Designing an antibody Fv against ribosomal protein L29

The target is 50S ribosomal protein L29 from Bacillus: MDEKTKELMKERINELKSELKQSVEEKEVVQSFINKQEGSIPTVVNDTLRRQIRKLTSNIKSIEASLKHYE

The starting binder, with its heavy chain (HC) and light chain (LC) each numbered sequentially, is: VH: EVKLVESGGGLVAPGGSLKLSCAASGFTYSNGRMSWVRQTPEKRLEWVAYISSDGSTTYYPDTVKGRFTISRDNAKNTLYLQMSSLKSEDTAIYYCIRYYRGPSYWGQGTTLTVSS VL: DVLMTQTPLSLPVSLGDQASISCRSSQTVQLMPGVNLLEWYLQKPGQSPKLLIYRASNRFSGVPDRFSGSGSGTDFTLKISRVEAEDLGVYYCFQHLHSPETFGGGTKLEIK

This is the structural model for those sequences.
């Protein structure tokens, strides 16, 4: 594996780690917003936010699983 | 909303020069790697330049090496492609691409026509 | 350079049919187990390519769930479970693990 390929792979791994961190932070923000509003959010908005939580959760789990087995 | 807008395309004679710009917005976090890709009249998609997130590393295919220069201004969220010694084979729609949190994002394209 | 080979080059279908498009790379595009830097795009006439699938199997925002991507390493498949008129156009696969990033030659999905 040449030096350019090794450098690119490191960049790709760092991008994945950054995506994980950002997804966790975004999930916390959305969940905190939902918790603070306790039933005052219109149903359509609440459903949208919960779909976002599900997408973030799935993405986080996928990235964590992959990184856990990386060495 | 993630958005990339290319500009600067036009009609140029062979041997001429032109600079493309790509304005990027809607990115919440760090700067990402970016590329220029072109689509020829035959609809083939070809990579033409790559630049790392901090701008320190660039790559070009042999077909454009020495004639094209990619650069970026991260403070302005803008990507550039300086093109010189243009040939008819460079006629294409030019797209900028940025990788962000998984997916790659593309602009709408700007058209370069190199014709006598 | 990593060569991306798409088959078929043209795929005639009837509305409601399932469609399946193959993309093979000359080198692995797997960064690590479970992470393949392979994307699928649809380009409709007169438009720029639009992202459908990233990291081989993740649907981009707004993409209907009738689109699914699968595969790993060097062999990838895009499936459309029930083709609609809006799905017609040219599909491209794209790898961005290796420099240069490279594209497949395209697969035209058309009605017949």
């Amino acid at each position: 594996m040449d030096e350019k390929t090794k450098e690119l792979m490191k960049e790709r791994i760092n991008e994945l780690k950054s995506e994980l961190k950002q997804s966790v932070e975004e999930k916390e923000v959305v969940q905190s917003f939902i918790n603070k509003q306790e039933g005052s959010i219109p149903t359509v908005v609440n459903d949208t936010l919960r779909r976002q939580i599900r997408k973030l959760t799935s993405n986080i789990k996928s990235i964590e699983a992959s990184l856990k087995h990386y060495e | 909303e993630v958005k990339l807008v290319e500009s600067g395309g036009g009609l140029v004679a062979p041997g001429g020069s032109l600079k493309l710009s790509c304005a990027a917005s809607g990115f919440t976090y760090s700067n990402g790697r970016m590329s220029w890709v072109r689509q020829t009249p035959e609809k083939r998609l070809e990579w033409v330049a790559y630049i790392s997130s901090d701008g320190s590393t660039t790559y070009y295919p042999d077909t454009v090496k020495g004639r094209f220069t990619i650069s970026r201004d991260n403070a302005k969220n803008t990507l550039y492609l300086q093109m010189s010694s243009l040939k008819s084979e460079d006629t294409a729609i030019y797209y900028c691409i940025r990788y962000y949190r998984g997916p790659s994002y593309w602009g709408q394209g700007t058209t370069l026509t190199v014709s006598s | 350079d990593v060569l991306m080979t798409q088959t078929p080059l043209s795929l005639p279908v009837s509305l409601g049919d399932q469609a399946s498009i193959s993309c093979r790379s000359s080198q692995t595009v797997q960064l690590m187990p479970g992470v393949n830097l392979l994307e699928w795009y649809l380009q409709k006439p007169g438009q720029s390519p639009k992202l459908l699938i990233y990291r081989a199997s993740n649907r981009f925002s707004g993409v209907p769930d009738r689109f699914s991507g699968s595969g790993s390493g060097t062999d990838f498949t895009l499936k459309i479970s029930r083709v609609e008129a809006e799905d017609l156009g040219v599909y491209y696969c794209f790898q961005h693990l290796h420099s240069p990033e490279t594209f497949g030659g395209g697969t035209k999905l058309e009605i017949k």

All structures and effects on binding here are computed predictions, not measurements.

1. The first design combines HC Y59I and LC P33L. HC Y59, in CDR-H2, rests against target K4 and L8, while LC P33, in CDR-L1, hydrogen-bonds through its backbone to target S66. The pair likely makes the binder looser than the running best, which is the starting design. No reliable pose emerges. Losing the broad ring or the proline's rigidity could be responsible.

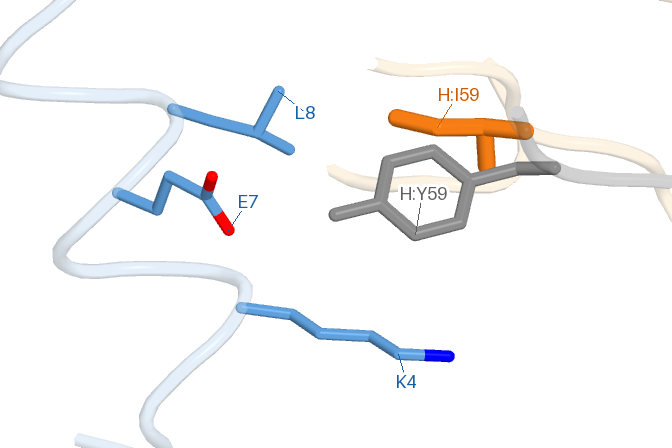
HC Y59I is overlaid on the earlier pose near target K4, E7 and L8, with the old side chain gray, the new one orange and target residues blue. Only one of the repeated predictions is pictured each time, with dashes for its possible hydrogen bonds; the text goes by what most predictions agree on, which may be fewer bonds.

2. Next come LC R55P and LC L97F. R55, in CDR-L2, forms a salt bridge with target E19, and L97, in CDR-L3, grazes target L8, M9 and R12. Predicted engagement wanes sharply, and the complex cannot be placed with confidence. Proline removes the charge and constrains the backbone, while phenylalanine adds bulk, so either edit could be the cause.

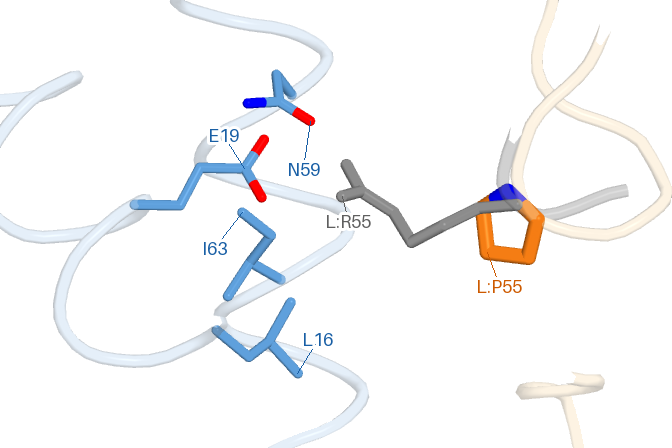
LC R55P is overlaid on the earlier pose beside target L16, E19, N59 and I63.

3. LC L31D changes a CDR-L1 leucine that nestles against target M9, R12 and I13. The computed verdict is a severely impaired binder, with no dependable pose. Aspartate might seem a good partner for R12, but the methionine, the isoleucine and the arginine's aliphatic stem form a greasy patch. Stripping water from a polar group there is probably costly.

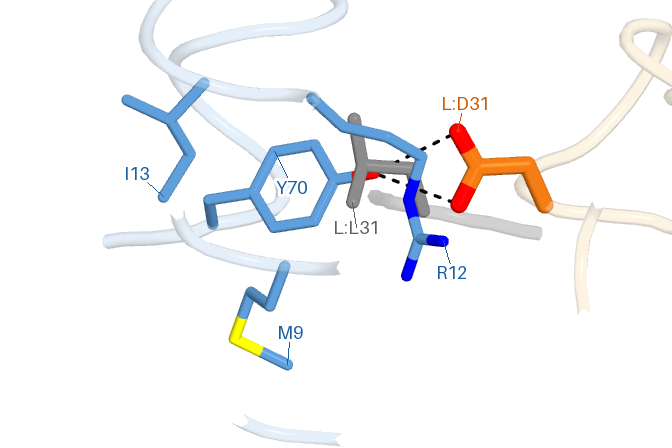
LC L31D is shown with target M9, R12, I13 and Y70.

4. HC T57S removes a methyl group from a CDR-H2 residue that only brushes target E7. This likely leaves the binder neither tighter nor looser, and the edit is not kept. The serine makes no lasting contact. Elsewhere, HC R101 trades target Q22 for a salt bridge with target E19, and LC M32 reaches target I13. The methyl seems to contribute little.

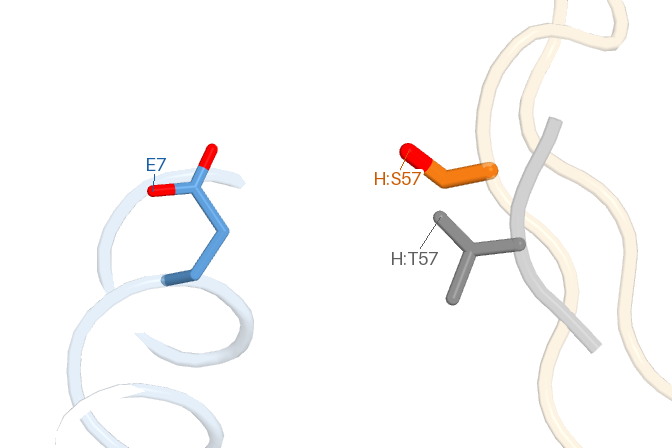
HC T57S is shown beside target E7.

5. This design pairs HC G102S with LC S61D. G102, in CDR-H3, lies just within reach of target E19, and S61, in CDR-L2, has no regular target contact. Modelled engagement weakens. HC S102 hydrogen-bonds to E19, LC D61 stays clear of the target, and LC M32 and P33 pick up target I13 and H69, respectively. These gains do not explain the decline. The loop may need glycine's flexibility, or the added charge may be unfavorable.

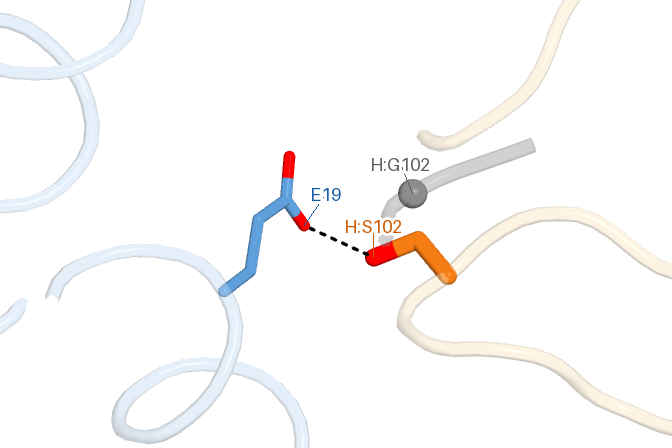
HC G102S is shown beside target E19.

6. HC Y59W enlarges the ring lying against target K4 and L8, and LC L37E replaces a CDR-L1 leucine that leans on target R12. The predicted verdict is a greatly impaired binder, and no trustworthy pose is found. Tryptophan may crowd its site, or glutamate may be a poor substitute for nonpolar contact with the arginine. The pairing leaves the cause open.

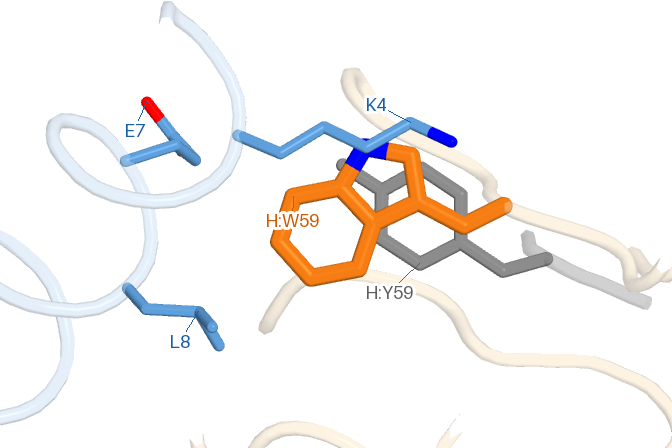
HC Y59W is shown with target K4, E7 and L8.

7. HC M34S alters a CDR-H1 residue with no stable target contact, and LC M32L alters a CDR-L1 residue lying among target L16, S66, L67 and Y70. Together they likely make a tighter binder, and both carry forward in the new running best. LC L32 exchanges L16 for target I13 and keeps the rest, LC P33 gains target H69, and HC S34 remains off the interface. The less flexible leucine may suit this hydrophobic surface between helices, although an indirect effect of S34 cannot be excluded.

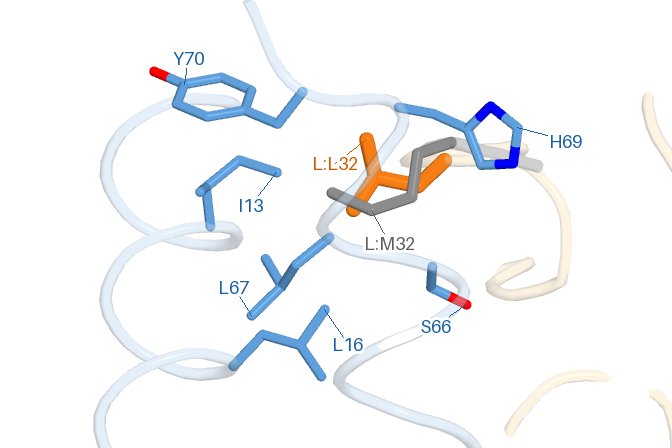
LC M32L is shown among target I13, L16, S66, L67, H69 and Y70.

8. The edits are HC Y29S and LC P33F. Y29, in CDR-H1, touches target Q22, while P33 meets target H69 and bonds through its backbone to target S66. Engagement is predicted to fall. HC S29 loses contact, and LC F33 keeps H69 but not the S66 bond. HC R33 gains target E11, but HC R101 leaves target E19 and LC L32 leaves target I13. Proline may hold CDR-L1 in shape, though neither edit is isolated.

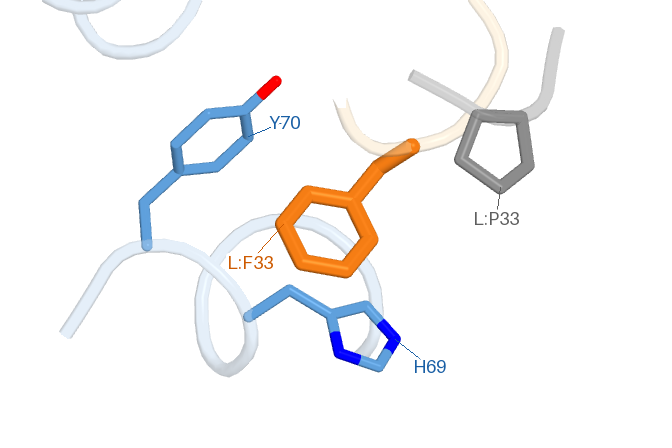
LC P33F is shown near target H69 and Y70, with the old binder overlaid on the new pose.

9. LC L31N puts an amide where leucine meets target M9, R12 and I13, and LC R55K changes the salt-bridge partner of target E19. The modelled verdict is a badly impaired binder with no credible pose. Together with L31D, this suggests that the patch disfavors polar residues even when they are uncharged, but the lysine may share the blame.

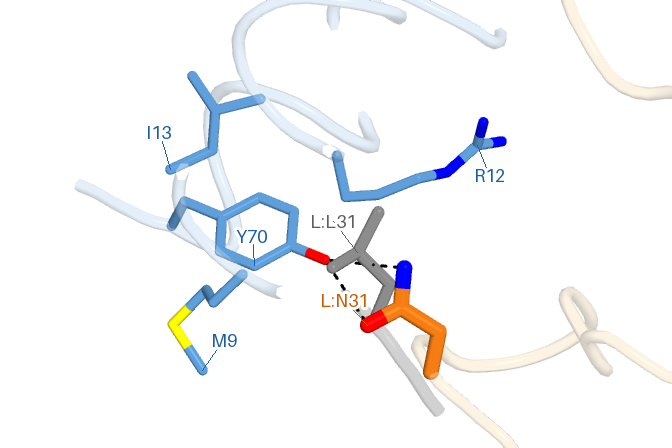
LC L31N is shown with target M9, R12, I13 and Y70.

10. LC S99V changes a CDR-L3 serine that skims target K4 and L8. It likely makes the binder tighter than the running best, and it is carried forward. The valine sits against both residues and forms a backbone hydrogen bond to K4, while HC Y50 gains a hydrogen bond to target R12. A small nonpolar side chain plausibly covers the leucine and the lysine's hydrocarbon stem better than a hydroxyl does.

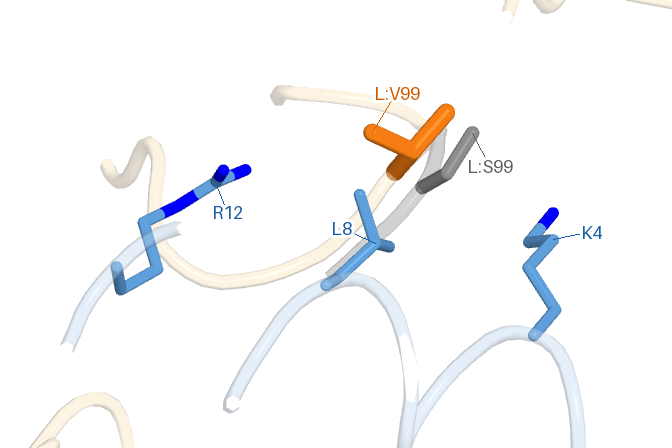
LC S99V is shown with target K4, L8 and R12.

11. HC R33Q accompanies LC P33H. HC R33, in CDR-H1, forms a salt bridge with target E15 but also lies against the like-charged target R12. LC P33 contacts target S66 and H69. Computed engagement declines. HC Q33 hydrogen-bonds to R12, E15 and the backbone of target E11, while LC H33 keeps the S66 bond but loses H69. Other contacts shift, and HC Y50 loses its bonds to E11 and R12. Relieving the repulsion may not repay the lost salt bridge, or the proline may be missed.

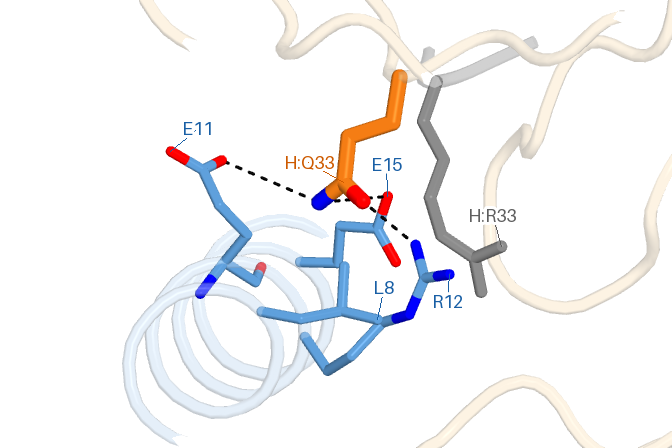
HC R33Q is shown with target L8, E11, R12 and E15.

12. HC Y29I replaces a tyrosine that now lies along target Q22 and E26 and hydrogen-bonds to target E25. The predicted verdict is a roughly equivalent binder, so the running best stands. Isoleucine makes no persistent contact, while HC R33 and the backbone of HC S53 both engage target E11. The tyrosine's contacts appear dispensable, or else these gains offset their loss.

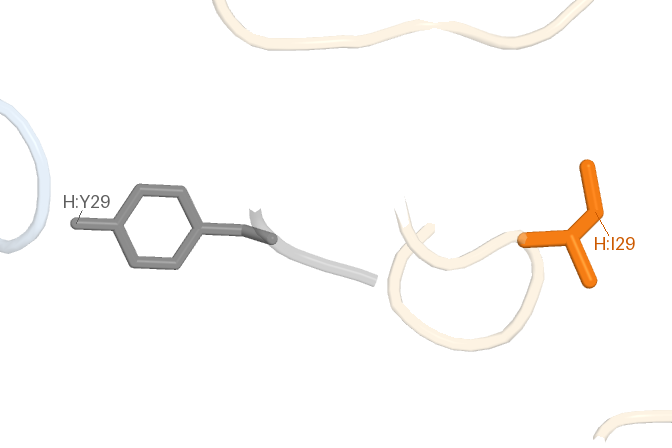
HC Y29I is shown with the old binder overlaid on the new pose and no target residue near enough to draw.

13. LC H96V changes a CDR-L3 residue whose backbone hydrogen-bonds to target R12. This likely makes the binder looser. The bond survives, so the contacts do not account for the result. A nonpolar, beta-branched side chain may support the loop less well.

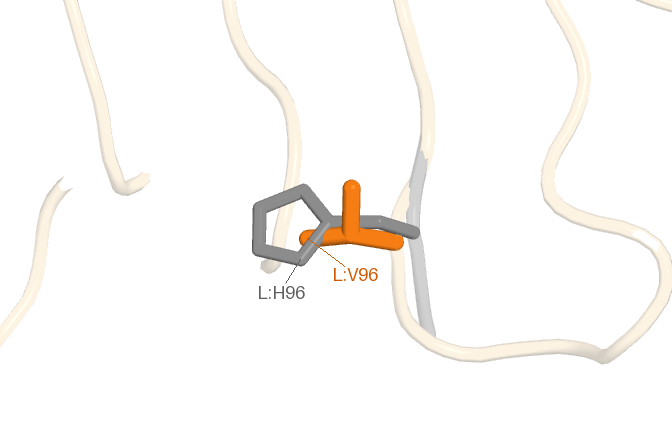
LC H96V is shown with no target residue near enough to draw.

14. HC G102D adds an acidic side chain where glycine just reaches target E19. Predicted engagement drops steeply, leaving no convincing pose. Repulsion from E19 is a plausible cause. The serine design also declined, although it carried a second edit, so this position may tolerate side chains poorly in general.

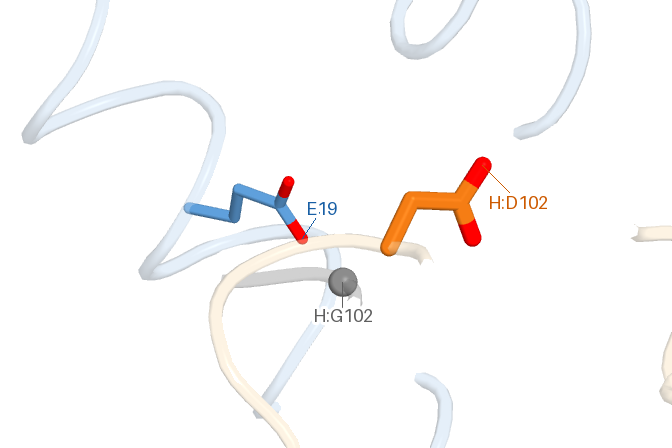
HC G102D is shown beside target E19.

15. LC H96N revisits the residue whose backbone bonds to target R12. The computed verdict is a comparable binder, and the edit is not adopted. The bond persists, although LC L37 loses touch with R12. Asparagine, like histidine and unlike valine, is polar and unbranched at the beta carbon, which may be what the loop needs.

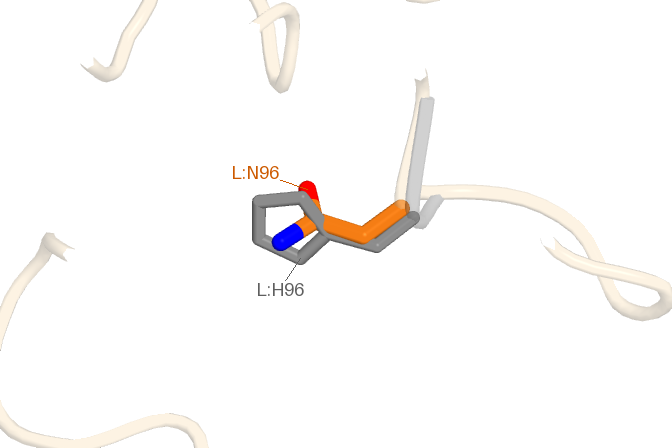
LC H96N is shown with no target residue within drawing range.

16. LC R55K is combined with LC L97F. R55 pairs with target E19, while L97 now touches target M9 and bonds through its backbone to target R12. These edits likely make a much looser binder. K55 keeps the salt bridge and F97 keeps M9, but the R12 bond disappears, as do the bonds from HC Y50 to target E11 and LC V99 to target K4. The ring may displace CDR-L3, or lysine may not reproduce arginine's geometry. Each edit appeared in an earlier steep decline, but neither is tested alone.

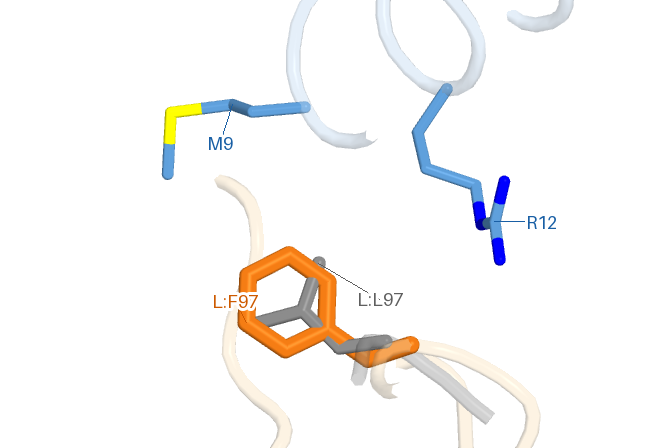
LC L97F is shown with target M9 and R12.

17. HC Y29D is paired with LC H96N. Y29 contacts target Q22, E25 and E26, and the H96 backbone bonds to target R12. Modelled engagement wanes. HC D29 hydrogen-bonds to Q22 and LC N96 keeps its bond, but HC R101 loses contact with target E19 and its bond to target S23. Because H96N alone changes little, Y29D is the likelier cause. Isoleucine is tolerated here, so the trouble is probably negative charge near E25 and E26.

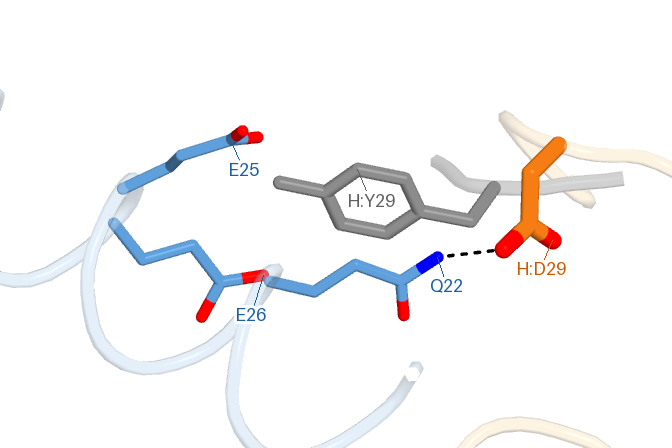
HC Y29D is shown with target Q22, E25 and E26.

The best design overall is design 10, which carries HC M34S, LC M32L and LC S99V. It is predicted to bind far better than the start, with a confidently modelled interface. Its sequence is: VH: EVKLVESGGGLVAPGGSLKLSCAASGFTYSNGRSSWVRQTPEKRLEWVAYISSDGSTTYYPDTVKGRFTISRDNAKNTLYLQMSSLKSEDTAIYYCIRYYRGPSYWGQGTTLTVSS VL: DVLMTQTPLSLPVSLGDQASISCRSSQTVQLLPGVNLLEWYLQKPGQSPKLLIYRASNRFSGVPDRFSGSGSGTDFTLKISRVEAEDLGVYYCFQHLHVPETFGGGTKLEIK

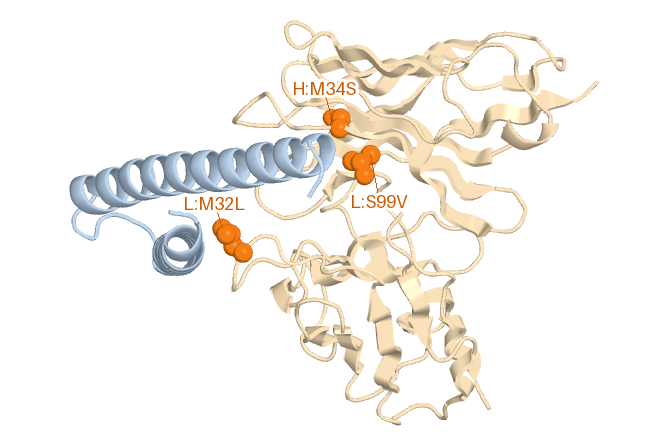
The final complex is shown with the target pale blue, the binder pale orange and the side chains that differ from the start as orange spheres.

Against this helical target, the predictions favor compact nonpolar side chains on the hydrophobic patches. These are leucine at LC 31 against target M9, R12 and I13, leucine at LC 32 against target I13, L67 and Y70, and valine at LC 99 against target K4 and L8. They also favor keeping LC P33, L37 and L97 and HC Y59, although these positions were changed only in pairs.

Along the target's acidic stretch, the best model places arginines, with HC R33 at E15, LC R55 at E19 and HC R101 at E26. Target R12 takes hydrogen bonds from HC Y50 and the backbone of LC 96 and 97. Histidine or asparagine suits LC 96, and glycine suits HC 102, while HC 29 accepts isoleucine and HC 57 accepts serine.

The predictions argue against polar residues at LC 31, valine at LC 96, and acidic side chains facing target E19, E25 or E26. Less certainly, they discourage larger rings at LC 97 and HC 59, and lysine at LC 55. An added hydrogen bond alone is not a reliable sign of better predicted binding.